Q: What is the target?

A: An HxlR-type helix-turn-helix domain protein from Bacilli. The site spans its helical residues R44, E47, D48 and D49, the loop at G50, and a strand and loop from R54 to Q58.

Q: The target sequence is: MQMIQGKWKIMIMFKLNEPGQHRFGELERHIQDVSHKTLTNQLRQLEDDGLIARHDFQTAEPHVEYELTDNGKSIMPVLDAICDWGDTHVDPKLIDRSLCDE

The starting nanobody is: QVQLQESGGGSVQAGGSLRLSCVASGSISSILTMDWYRQAPGKQRELVAGITSKGYTRYGDFVKGRFTISRDNAKNTVYLQMDSLKPEDTAVYYCAADVQDPDGDWGYYWGHGTQVTVSS

How should I read the outcomes?

A: All structures and binding effects here are computed, and only experiments could confirm them. Numbering runs sequentially along each chain. Mutations are always in the nanobody, and each variant is built on and compared with the incumbent, the best design so far.

Q: What do T52Y, D98H and W106D do?

A: They are expected to reduce affinity. Originally, CDR2's T52 hydrogen-bonds to the target's D48 backbone, while CDR3's D98 and W106 lie against target R44, D98 forming a salt bridge. The variant cannot be placed reliably, so its contacts are unknown.

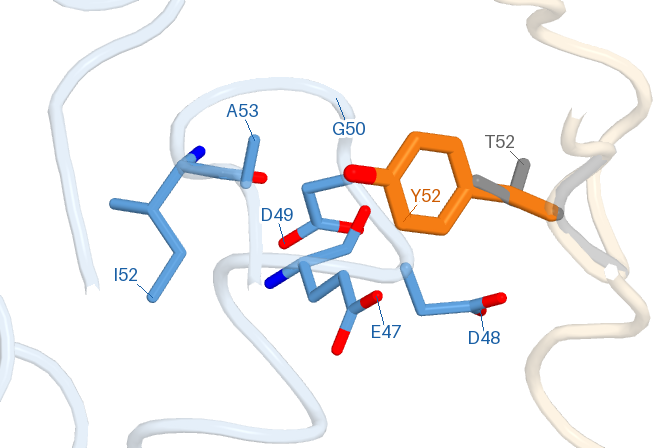
T52Y overlaid on the earlier pose, with the old side chain gray, the new one orange and target residues, including D48, blue. Only one of the repeated predictions is pictured each time, with dashes for its possible hydrogen bonds; the description keeps to bonds found in a majority of the models.

Q: And T33N, K54T and G104V?

A: Predicted affinity decreases. CDR1's T33 rests on target E47, CDR2's K54 pairs with target D49, and CDR3's G104 has no lasting contact. Removing lysine's charge may matter, but the new pose is uncertain.

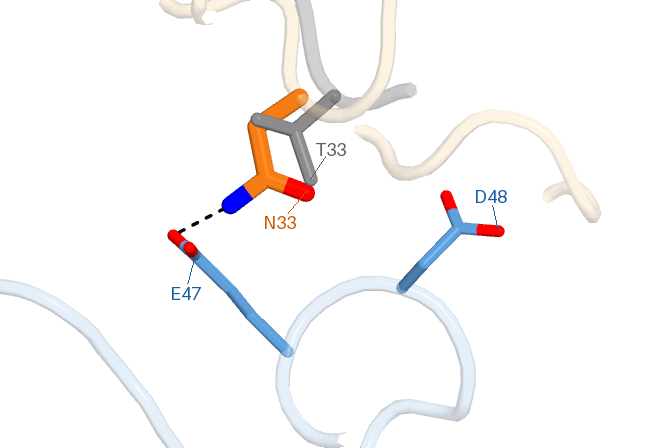
T33N beside target E47 and D48.

Q: What about L32N, R58I and Y108D?

A: The calculation disfavors them. CDR1's L32 touches target R44 and D48, CDR2's R58 pairs with target E47, and CDR3's Y108 leans on target R54. Without a dependable pose, no single mutation can be blamed.

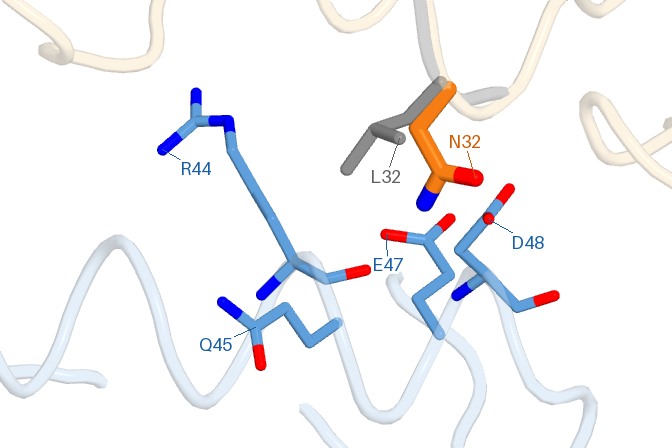
L32N overlaid on the earlier pose near target R44 and D48.

Q: L32F with D98V?

A: This pair is predicted to destabilize the complex. Both positions face target R44, and valine cannot reproduce aspartate's salt bridge. How the new side chains sit is unresolved.

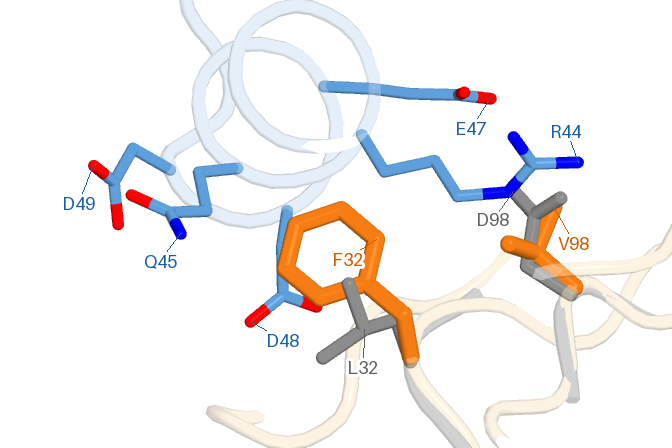
L32F and D98V overlaid on the earlier pose near target R44 and D48.

Q: L32G with T33P?

A: Predicted affinity is about unchanged, and the starting design stays. Glycine removes the side chain lying on target R44 and D48, while proline restricts the backbone beside target E47. The pose is too uncertain to explain the tie.

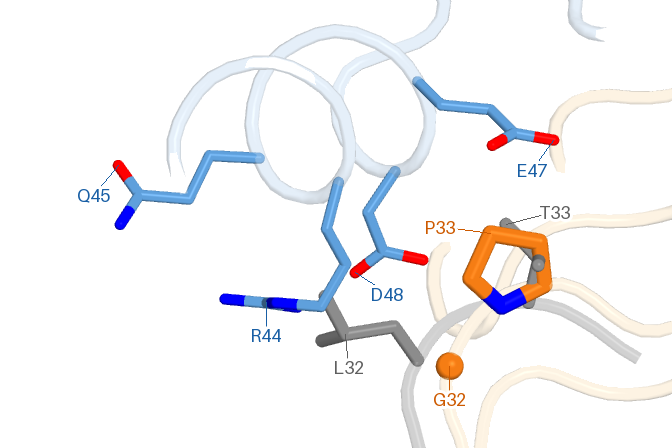
T33P and L32G near target R44, E47 and D48.

Q: What happens with T52S and R58L?

A: They are expected to enhance affinity greatly, giving a new incumbent. Nanobody S52 keeps threonine's hydrogen bond to the target's D48 backbone. L58 gives up arginine's salt bridge to target E47 and hydrogen bond to the target's R54 backbone, settling on target A53 instead. Framework Q44 and L47 also gain contact with target F57 and H55, respectively. Nonpolar contact may suit this strand, though the two mutations share the credit.

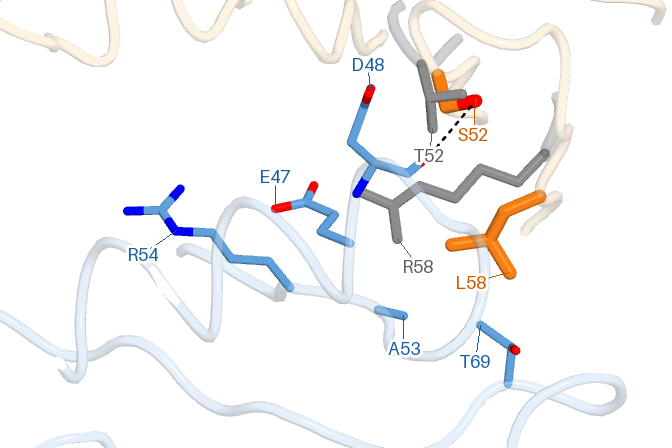
R58L and T52S with target E47, D48, A53 and R54.

Q: D35I, K54I and Y108F?

A: They are computed to be strongly unfavorable. Isoleucine removes a possible repulsion between CDR1's D35 and target E47, but nanobody K54 loses the charge that pairs with target D49, and Y108, beside target R54, loses its hydroxyl. No trustworthy pose separates these effects.

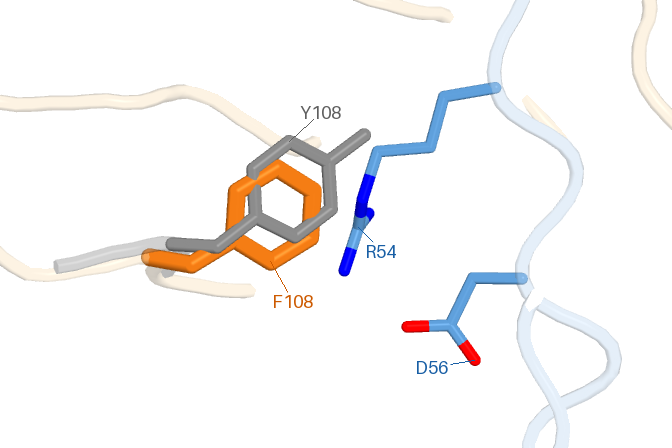
Y108F overlaid on the earlier pose near target R54 and D56.

Q: T33P alone?

A: Predicted affinity decreases sharply. Proline replaces the threonine against target E47, and no clear placement emerges. Its rigid ring may fit poorly in this version of CDR1, which still carries L32.

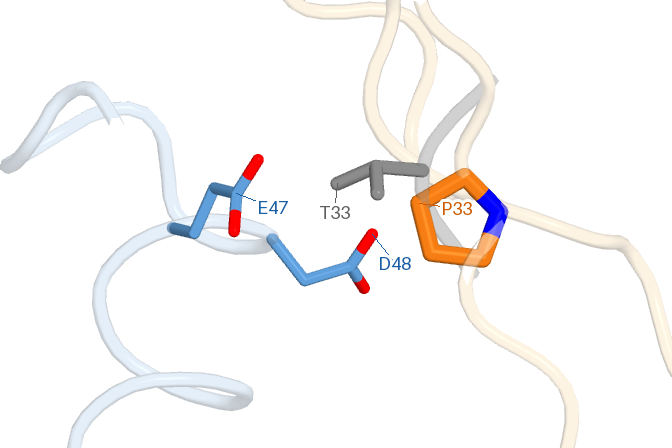
T33P overlaid on the earlier pose beside target E47 and D48.

Q: And T33N alone?

A: The calculation strongly disfavors it. Asparagine is more polar and lacks threonine's branched shape, so it may fit less well against target E47, although its position is doubtful.

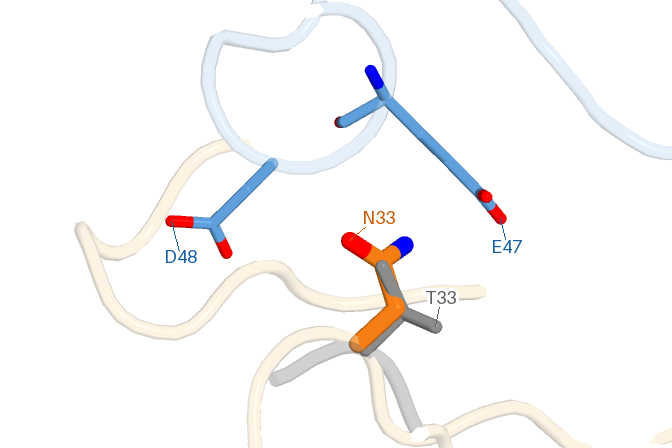
T33N next to target E47 and D48.

Q: What of L32Y, S53R and Y56K?

A: They are predicted to destabilize the complex greatly. Nanobody L32 touches target R44 and D48, S53 hydrogen-bonds to that D48 through backbone and side chain, and Y56 covers target D49 and G50. The new arrangement is unclear, but adding positive charge near acids is evidently not enough.

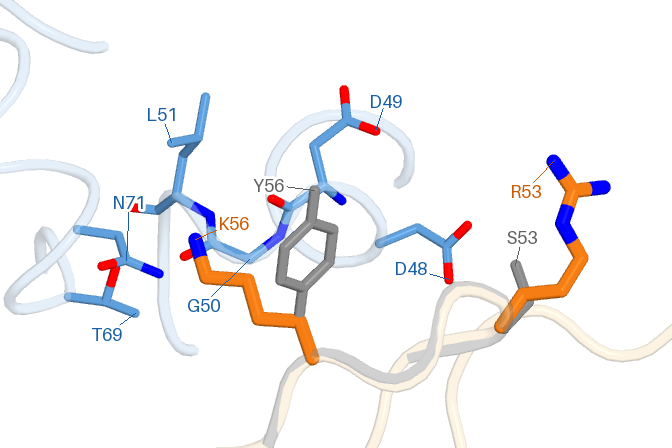
Y56K and S53R overlaid on the earlier pose near target D48, D49 and G50.

Q: D98M?

A: It is expected to reduce affinity substantially. Methionine cannot keep the salt bridge with target R44. Its flexible chain may offer too little in exchange, though there is no reliable pose to check.

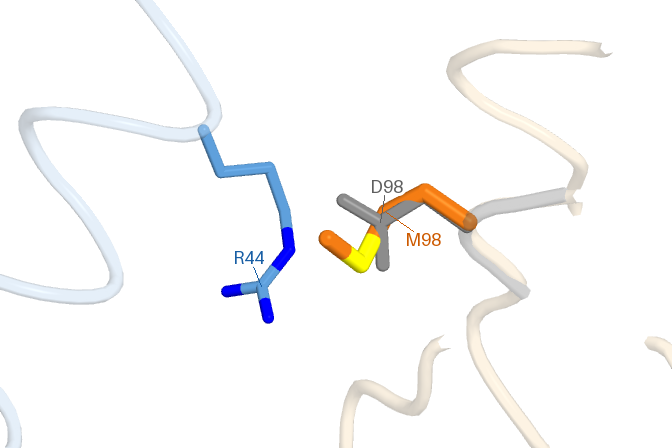
D98M overlaid on the earlier pose beside target R44.

Q: K54A?

A: This is computed to be highly unfavorable. Alanine cannot form lysine's salt bridge to target D49, and the complex becomes poorly defined. As a lone mutation, it suggests the lysine matters.

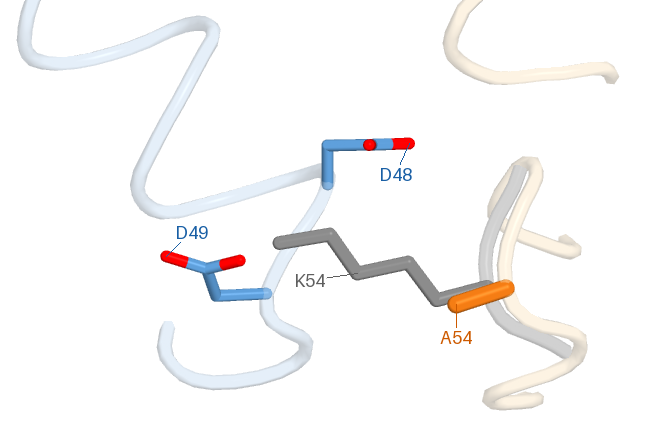
K54A overlaid on the earlier pose near target D48 and D49.

Q: K54R?

A: Predicted affinity decreases. Arginine keeps the bridge to target D49, while nanobody T33 gains contact with target D48 and D98 comes near the like-charged target E47. That repulsion or arginine's bulkier tip might be responsible; charge alone does not explain it.

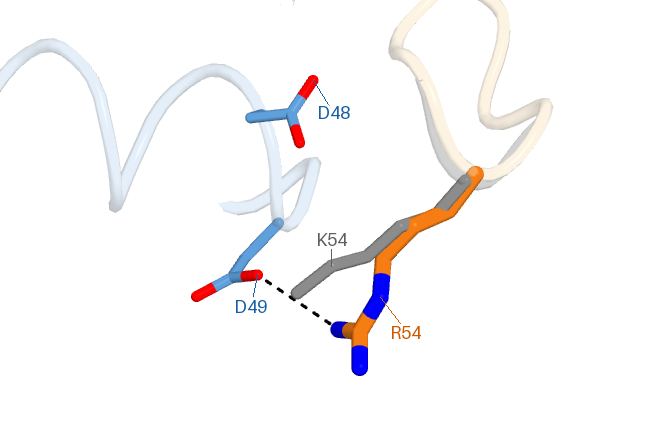
K54R with target D48 and D49.

Q: L58Y?

A: The calculation favors it, and it becomes the incumbent. Tyrosine keeps leucine's contact with target A53, extends onto target H55, and hydrogen-bonds to target H55 and E67. A ring with a polar tip seems to suit these strands, despite nanobody Y108 losing contact with target R54.

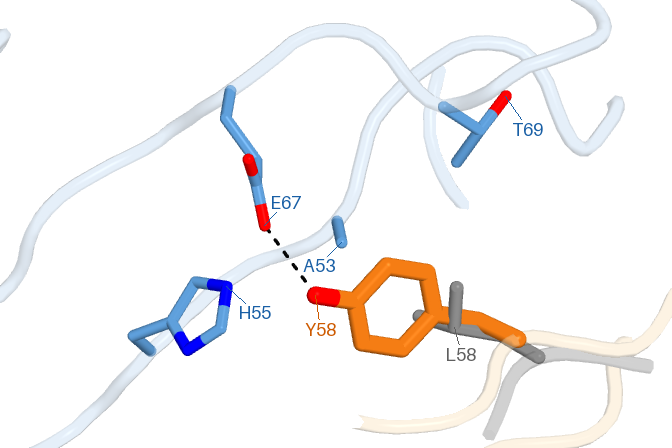
L58Y among target A53, H55, E67 and T69.

Q: T33P with D98W?

A: The pair is expected to reduce affinity greatly. It replaces the threonine on target E47 and the aspartate paired with target R44. The pose is unsettled, and proline's earlier penalty leaves tryptophan's own effect unknown.

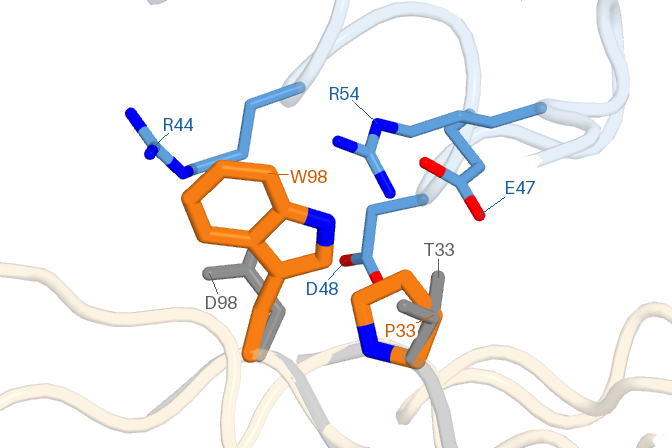
D98W and T33P overlaid on the earlier pose near target R44, E47 and R54.

Q: T33P, Y58L and D98W?

A: Predicted affinity again decreases sharply. Besides the same two replacements, this removes tyrosine's hydrogen bonds to target H55 and E67. Returning to leucine brings no rescue, and the new contacts cannot be read.

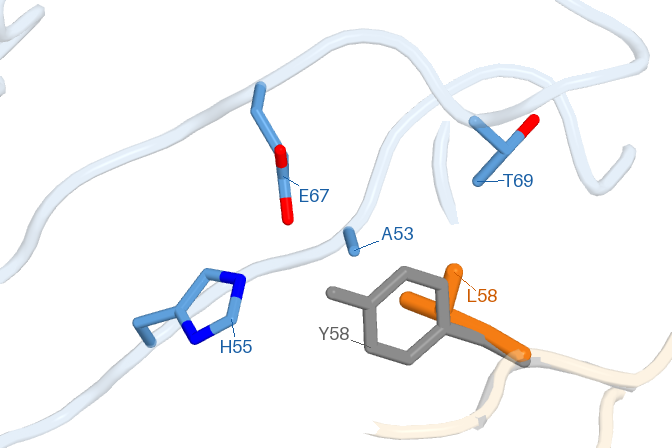
Y58L overlaid on the earlier pose near target A53, H55 and E67.

Q: L32G, T33P and D98W?

A: They are predicted to stabilize the complex, making this the incumbent. Nanobody G32 only grazes target D48, while P33 lies against target E47 and D48. W98 trades the salt bridge for contact with target T40, R44 and R54 and a hydrogen bond to target E47. Nanobody Y108 regains target R54.

The same variant without L32G fares far worse, so glycine is decisive in this combination. It plausibly supplies room or backbone freedom for proline and tryptophan.

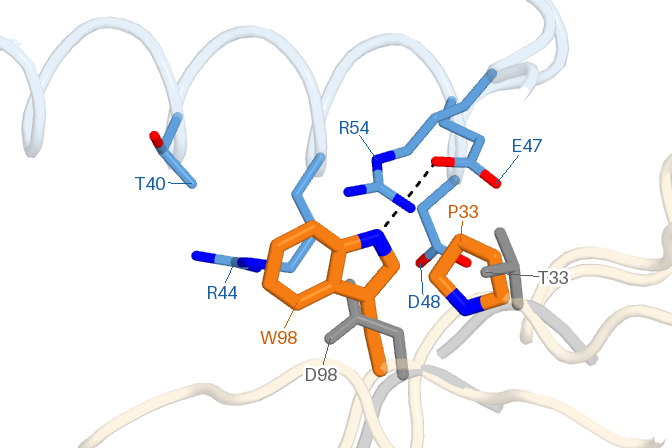
D98W and T33P with target T40, R44, E47, D48 and R54.

Q: Which design is best overall?

A: That last one, carrying L32G, T33P, T52S, R58Y and D98W. The calculation strongly favors it over the start and models its interface with confidence.

Its sequence is: QVQLQESGGGSVQAGGSLRLSCVASGSISSIGPMDWYRQAPGKQRELVAGISSKGYTYYGDFVKGRFTISRDNAKNTVYLQMDSLKPEDTAVYYCAAWVQDPDGDWGYYWGHGTQVTVSS

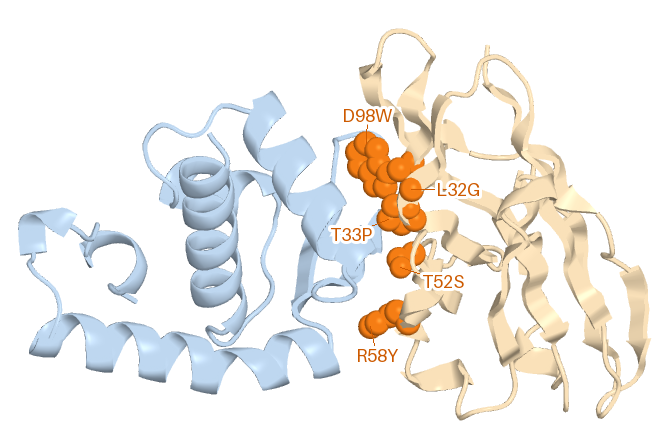
The final complex, target pale blue and nanobody pale orange, with side chains that differ from the start as orange spheres.

Q: What does this target want from a binder?

A: At the target's acidic helix end, the predictions favor small hydroxyl side chains at nanobody 52 and 53 to hydrogen-bond with D48, and lysine at 54 to pair with D49. Nanobody Y56 covers target D49 and G50.

On the target's strands, they favor tyrosine at nanobody 58, lying on A53, H55 and T69 and hydrogen-bonding to E67. Framework Y37, Q44, R45, L47 and W110 extend the interface along target residues 54 to 58.

Around target R44 and E47, they favor nanobody G32, P33 and W98 as a set, with W106 on target R44 and Y108 on target R54.

They disfavor replacing nanobody K54, even with arginine, introducing asparagine at 33 or methionine at 98, and placing proline at 33 while leucine remains at 32.